Interviewer: What chemical problem does this site on TP901-1 integrase pose?

Designer: It is mostly helical, with acidic, basic and amide side chains lying among hydrophobic ones, so a binder faces both polar and greasy surface. All structures and outcomes here are computed predictions, and none comes from an assay.

Interviewer: The target sequence is: MAKKVAIYTRVSTTNQAEEGFSIDEQIDRLTKYAEAMGWQVSDTYTDAGFSGAKLERPAMQRLINDIENKAFDTVLVYKLDRLSRSVRDTLYLVKDVFTKNKIDFISLNESIDTSSAMGSLFLTILSAINEFERELEY

The starting antibody Fv is: VH: EVQLQESGPGLVKPSETLSLTCTVSGFSLSRFRVSWVRQPPGKGLEWLGVMYANGDTDYNSVFKSRLTISKDNSKNQVSLKLSSVTAADTAVYYCARKRHNVRAFAYWGQGTLVTVSS VL: DIVLTQSPDSLAVSLGERATINCRASESIEYLRYDALHWFQQKPGQPPKLLIYRASTRASGIPDRFSGSGSRTDFTLTISSLQAEDVAVYYCHQGDSAPETFGGGTKVEIK

Predicted starting complex, target first:
Amino acid sequence: MAKKVAIYTRVSTTNQAEEGFSIDEQIDRLTKYAEAMGWQVSDTYTDAGFSGAKLERPAMQRLINDIENKAFDTVLVYKLDRLSRSVRDTLYLVKDVFTKNKIDFISLNESIDTSSAMGSLFLTILSAINEFERELEY
Amino acid sequence: EVQLQESGPGLVKPSETLSLTCTVSGFSLSRFRVSWVRQPPGKGLEWLGVMYANGDTDYNSVFKSRLTISKDNSKNQVSLKLSSVTAADTAVYYCARKRHNVRAFAYWGQGTLVTVSS
Amino acid sequence: DIVLTQSPDSLAVSLGERATINCRASESIEYLRYDALHWFQQKPGQPPKLLIYRASTRASGIPDRFSGSGSRTDFTLTISSLQAEDVAVYYCHQGDSAPETFGGGTKVEIK
């Protein structure tokens, strides 16, 4: 069976012009990447006008629920800050949501792929940064 | 409207295989997981396992050696097979689904009683 | 496996009086930053009905007399003013990890 991928996109109201990438452009690039790899796009999840600082975004919440059902194999984003601008929330999503449910995560711009050895290193580094930030808050 | 309905033989002989079908409507098995839960008469609920949207399964370790859960997305059916049954396998069998964003079993079938007797 | 221990096994309460049911988990049950402890009501011949999810949130259509509290390993279901229709068996359930588990049940009757 062909790998099924979910595309997640986000823009904030204040960053669209500076980001150089509209929602439509993110979807187009990610869809073309999936097509080149022979993957089927299962669904597209879009949070337009939402900052990356919180997980309380409508499409992000829908994405998490579909991950728990294992409705697809991989989450694909163009850039890591599309997923979240918070180290804590990025770690939560990648480790406690994606990896726990055997869902791979790919970010094109940073060349992150959690199914690879680089992905394991990424998670280790992210965990260390998160623990350091927690200690500073206390 | 989300609905689940269990069906299958009400009587199974010892040492044979119990085979049940859960027919679903109002949602797609390609997007949602479905679980099996049983309840022996006068006793508590036992989680048996789950069929995920991608075809993966998780089984209760007590039953894992005898239990197979499968599905047919086009027929909206999830099937349960439990081999080598004994009187201890007499129970009401339910299929159930969790509600979006609640993460608890909000949808249940009516249940079907399976009696293991000679 | 996470073991859920319910107490008491049965409970007789006068109409309009308070019923309290306890559920203790053998280890902390946290899923997606919430306690993955749910409460169900079951009447004879019927499937379980969801009452409370994530320890304290009432499901849609559940009367205010039902409330849940607790965290980590110790959880309580309270029926503040028992009605005749509340006669049932109550189960706690953890949805955090496979195998998912249920408590042994608490039968509530009118005294």

Numbering is sequential along each chain; H: and L: mark the binder's heavy and light chains, and unprefixed residues are the target's. What does H:N54D do?

Designer: It scores far below the starting design. In CDR-H2, H:Asn54 rests against Lys70, and their backbones share a hydrogen bond. Aspartate might seem to suit a lysine, but the variant has no reliable pose, leaving the cause unclear.

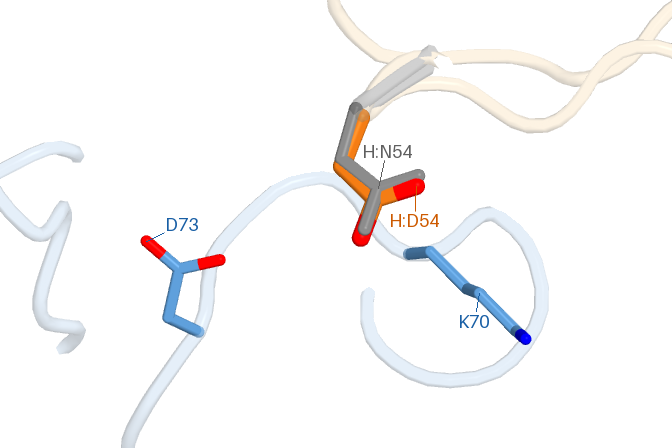
H:N54D overlaid on the parent's pose near Lys70 and Asp73, with the old side chain gray, the new one orange and target residues blue. Here and below, any dashes link polar atoms that lie close in one sampled model; the description keeps to bonds found in a majority of the models.

Interviewer: And H:R31E, in CDR-H1?

Designer: The predicted effect is negative. H:Arg31 forms salt bridges with Asp43 and Asp66, though it lies near the like-charged Arg62. Glutamate only grazes Asn69, and probably suits that acidic pair poorly.

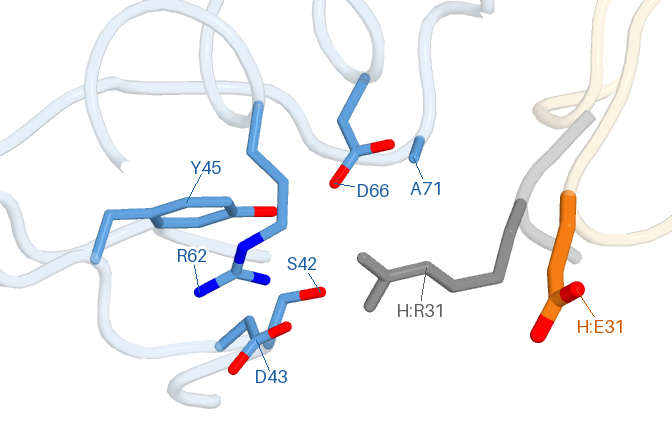
H:R31E with Asp43, Arg62 and Asp66.

Interviewer: What about H:F32S, H:N54W and H:N101L together?

Designer: That variant is predicted to bind far worse. H:Phe32 and H:Asn101 only brush the target in the parent sequence, while H:Asn54 holds Lys70. No dependable pose emerges, and the blame cannot be divided.

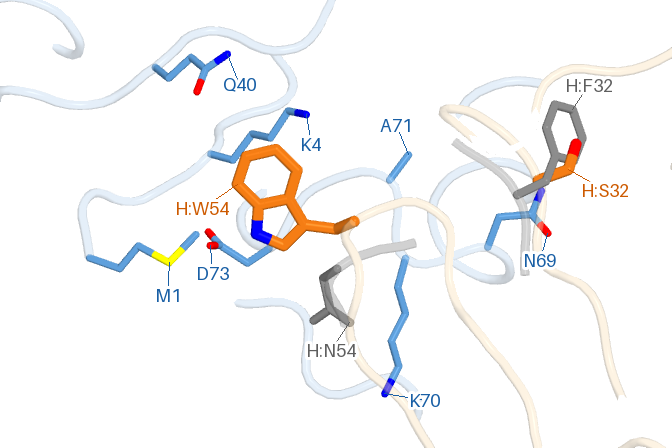
H:N54W and H:F32S near Asn69, Lys70 and Ala71.

Interviewer: What happens with L:R33Y, in CDR-L1?

Designer: It scores above the parent sequence and is carried forward. The arginine pairs with Asp89 and leans on Tyr92. Tyrosine keeps Asp89 through a hydrogen bond and packs against Leu55 and Arg88. A neutral ring with a polar tip plausibly fits this mixed patch, and it removes a positive charge near Arg88.

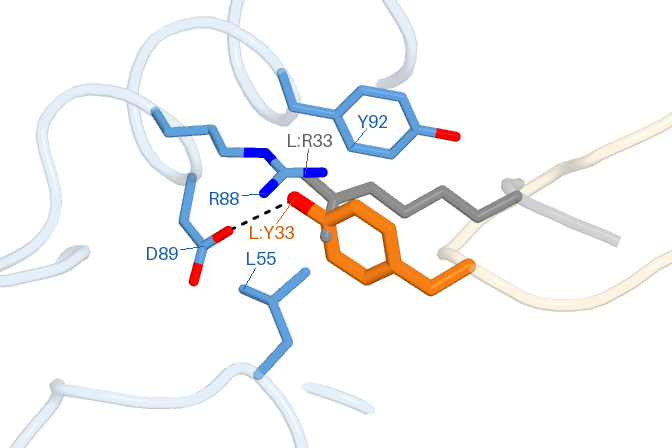
L:R33Y among Leu55, Arg88, Asp89 and Tyr92.

Interviewer: How does H:R31S fare?

Designer: It is predicted to bind worse. The salt bridges to Asp43 and Asp66 give way to faint contact with Asn69 and Ala71. Since neutral serine also falls short, glutamate's problem may be the missing arginine as much as repulsion.

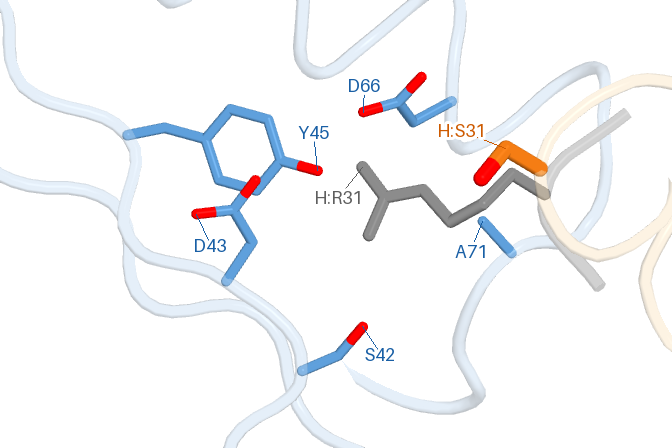
H:R31S with Asp43, Asp66 and Ala71.

Interviewer: And H:N101T, in CDR-H3?

Designer: The predicted effect is negative. In this parent sequence H:Asn101 hydrogen-bonds to Asn65, whereas threonine, perhaps too short, finds no lasting partner. The H:Arg33 salt bridge to Glu68 and the L:Leu32 backbone bond to Tyr92 also disappear.

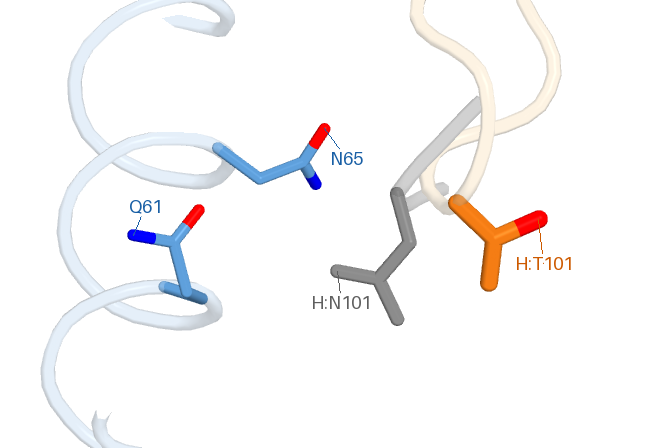
H:N101T beside Gln61 and Asn65.

Interviewer: What does H:Y52W do in CDR-H2?

Designer: It scores below the parent sequence. Tyrosine lies against Lys70; tryptophan covers Asn69 too, but the pose moves. H:Asn101 gains bonds to the target backbone, while H:Arg33 stops packing against Glu68 and Asn69, and L:Tyr31 loses its hydrogen bond to Glu68. The larger ring seems to displace useful contacts.

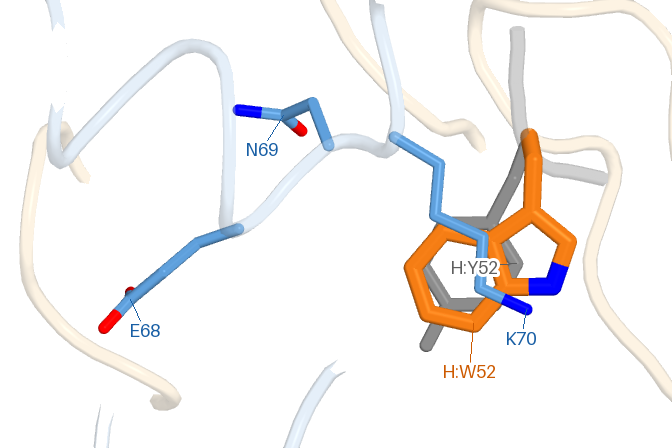
H:Y52W with Glu68, Asn69 and Lys70.

Interviewer: What about H:H100S, in CDR-H3?

Designer: The predicted effect is positive, so serine joins the parent sequence. Both residues sit against Asn65, so the contacts don't explain the gain. A smaller side chain may simply fit more easily.

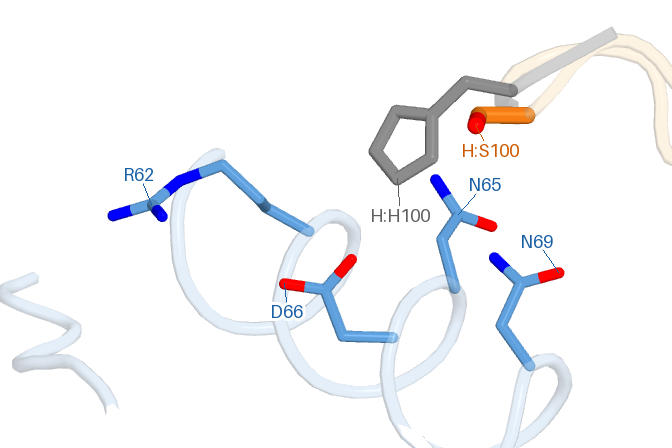
H:H100S near Arg62, Asn65, Asp66 and Asn69.

Interviewer: And H:A53V, in CDR-H2?

Designer: It is predicted to bind worse. Valine keeps alanine's backbone bond with Asn69 and adds packing against Asn69 and Ala71. H:Arg31 and H:Arg33 gain hydrogen bonds to Asn69, but the former loses its salt bridges to Asp43 and Asp66, and the latter its bridge to Glu68. In this background, the exchange appears costly.

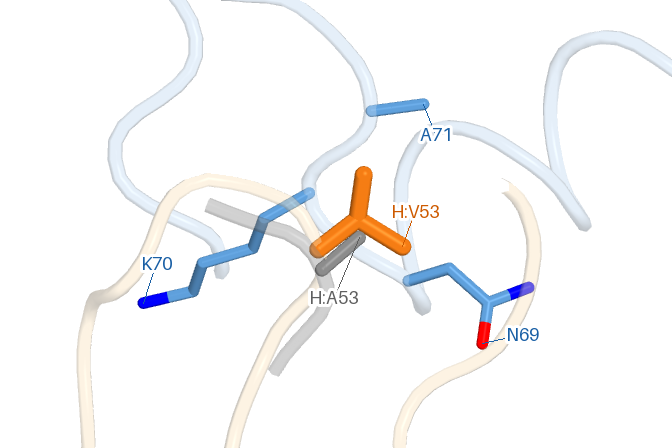
H:A53V with Asn69, Lys70 and Ala71.

Interviewer: What comes of combining H:N54W, L:L32V and L:Y33E?

Designer: The predicted effect is strongly negative. The binder shifts, taking H:Trp54 from Lys70 to the surface around Phe21 and Arg29. Light-chain packing against Ile64, Leu55, Arg88 and Tyr92 is gone; L:Val32 meets Thr44, and L:Glu33 scarcely reaches Arg62. Any of the edits could be responsible.

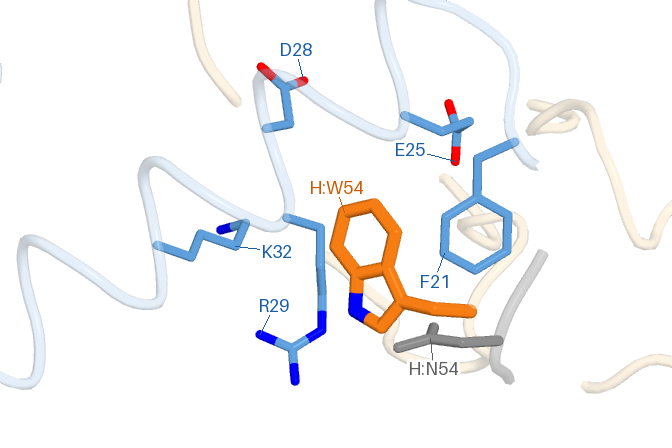
H:N54W near Phe21, Glu25 and Arg29, with the old binder overlaid on the new pose.

Interviewer: And H:D56K, H:R103Y and L:L32E?

Designer: Together they score far below the parent sequence. They remove the H:Asp56 salt bridge to Lys70, the H:Arg103 bridge to Glu68, and the leucine lying against Ile64 and Tyr92. Each looks chemically unfavorable, but they aren't separated, and the resulting pose is too uncertain to read.

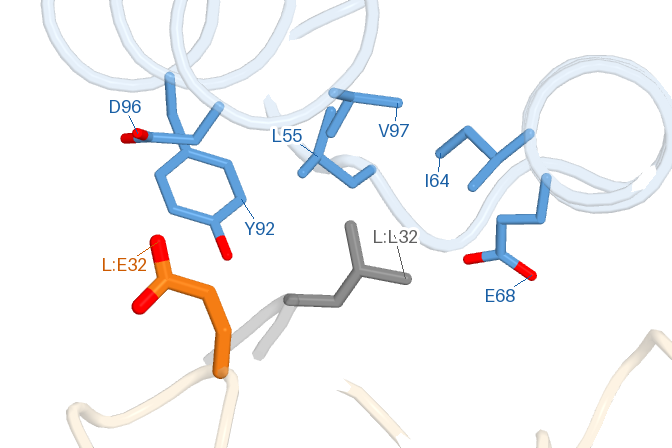
L:L32E overlaid on the parent's pose near Ile64, Glu68 and Tyr92.

Interviewer: How about H:F32I, H:S100T and L:L32P?

Designer: This combination is predicted to bind much worse. The heavy-chain replacements keep similar contacts, though H:Arg103 loses its bond to Asn65. Proline still touches Tyr92 but gives up Ile64 and the backbone bond to Tyr92, and L:Tyr31 lets go of Glu68. Lacking a backbone NH, proline is a plausible but unproven culprit.

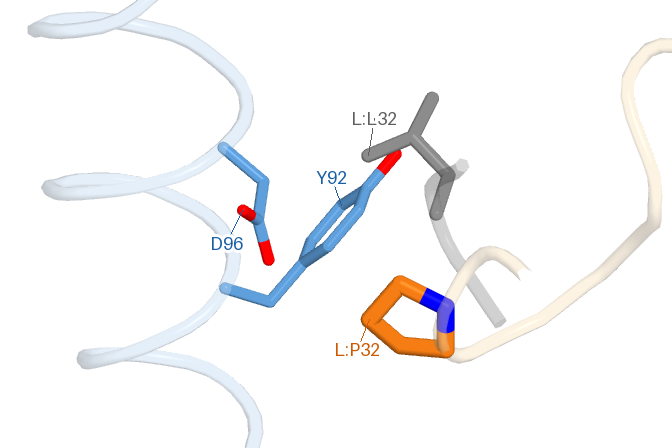
L:L32P near Tyr92 and Asp96, with the old binder overlaid on the new pose.

Interviewer: What about H:A53V with H:R99D and L:Y34K?

Designer: They score above the parent sequence, and all are kept. Valine again packs against Asn69 and Ala71, and H:Arg31 and H:Arg33 again exchange salt bridges for bonds to Asn69. Neither residue at H:99 has a stable target contact, and L:Lys34 drops the tyrosine's hydrogen bond to Glu56. These contacts offer no clear explanation.

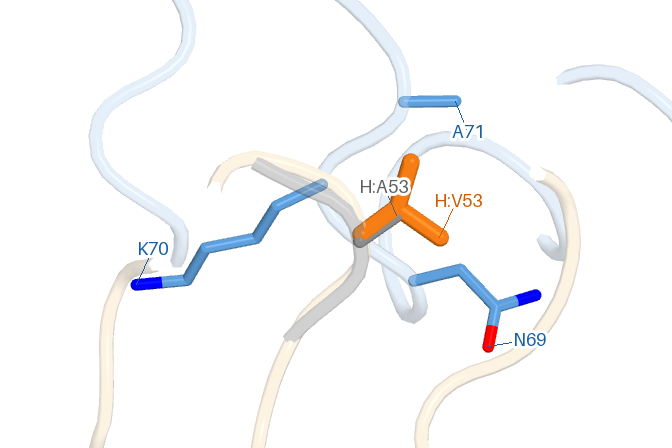
H:A53V beside Asn69, Lys70 and Ala71.

Interviewer: And H:R31K, H:F32Y and L:Y33V?

Designer: The predicted effect is large and negative. The heavy-chain contacts hardly change, but L:Val33 has no lasting hold where tyrosine spans Leu55, Arg88, Asp89 and Tyr92. L:Tyr31 also trades Glu68 for Arg88, and L:Leu32 leaves Ile64. Losing the ring is the likeliest cause, although this step doesn't isolate it.

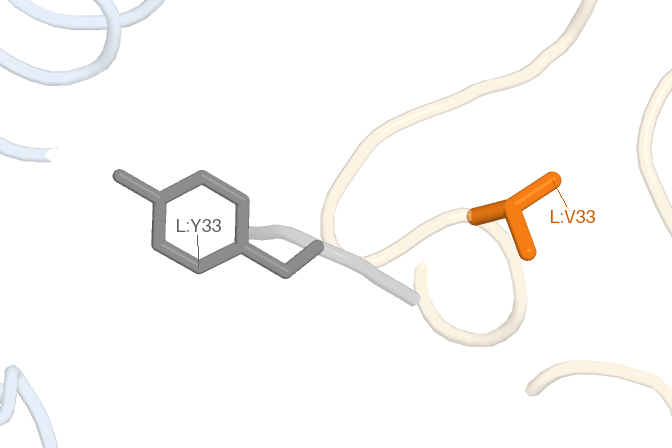
L:Y33V, with the old binder overlaid on the new pose and no target residue close enough to draw.

Interviewer: What does the reversion H:V53A do?

Designer: It scores about level with the parent sequence, which keeps valine. The backbone bond with Asn69 stays, the extra packing goes, and the H:Arg31–Asp43 and H:Arg33–Glu68 salt bridges return. The earlier gain therefore probably comes from H:R99D, L:Y34K or both.

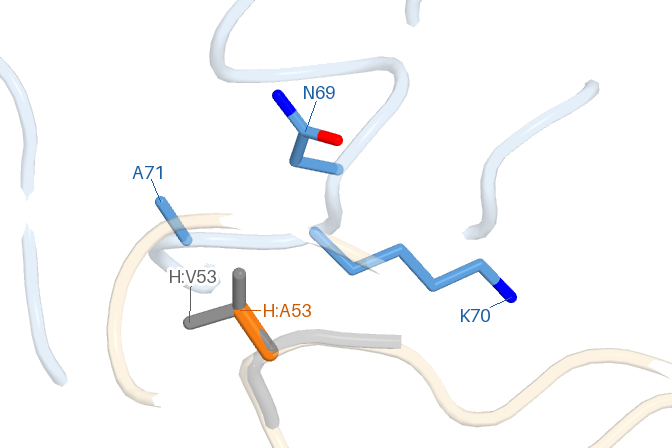
H:V53A with Asn69, Lys70 and Ala71.

Interviewer: Which design comes out best overall?

Designer: The one carrying H:A53V, H:R99D, H:H100S, L:R33Y and L:Y34K. It is predicted to bind far better than the start, with a confidently modelled interface. Its sequence is: VH: EVQLQESGPGLVKPSETLSLTCTVSGFSLSRFRVSWVRQPPGKGLEWLGVMYVNGDTDYNSVFKSRLTISKDNSKNQVSLKLSSVTAADTAVYYCARKDSNVRAFAYWGQGTLVTVSS VL: DIVLTQSPDSLAVSLGERATINCRASESIEYLYKDALHWFQQKPGQPPKLLIYRASTRASGIPDRFSGSGSRTDFTLTISSLQAEDVAVYYCHQGDSAPETFGGGTKVEIK

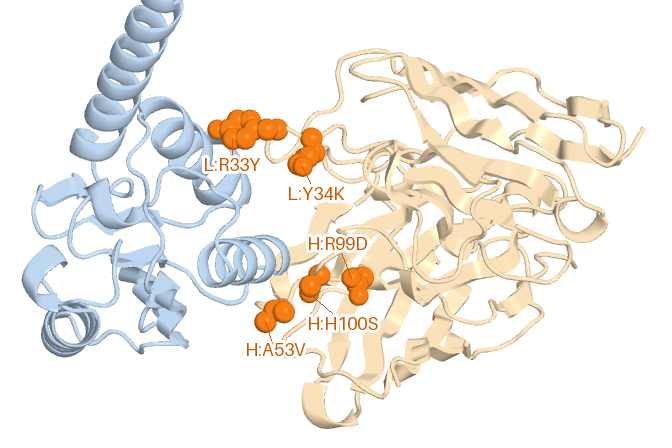
The final complex, with the target pale blue, the binder pale orange and side chains that differ from the start as orange spheres.

Interviewer: So what does this target want from a binder?

Designer: The predictions favor a polar grip on Glu68, Asn69 and Lys70. H:Arg103 and L:Tyr31 engage Glu68, H:Arg33 hydrogen-bonds to Asn69, H:Asp56 pairs with Lys70, and H:53 and H:Asn54 bond backbone to backbone with the target. Alongside, they favor a hydrophobic leucine at L:32 against Ile64, and a tyrosine at L:33 that packs from Leu55 to Tyr92 while bonding to Asp89. Small serine suits H:100, and alanine or valine serves at H:53 in the final background.

They disfavor aspartate at H:54, tryptophan at H:52, threonine at H:101, and glutamate or serine for H:Arg31. Replacing L:Leu32 or L:Tyr33 also looks risky, though that evidence comes only from combined edits.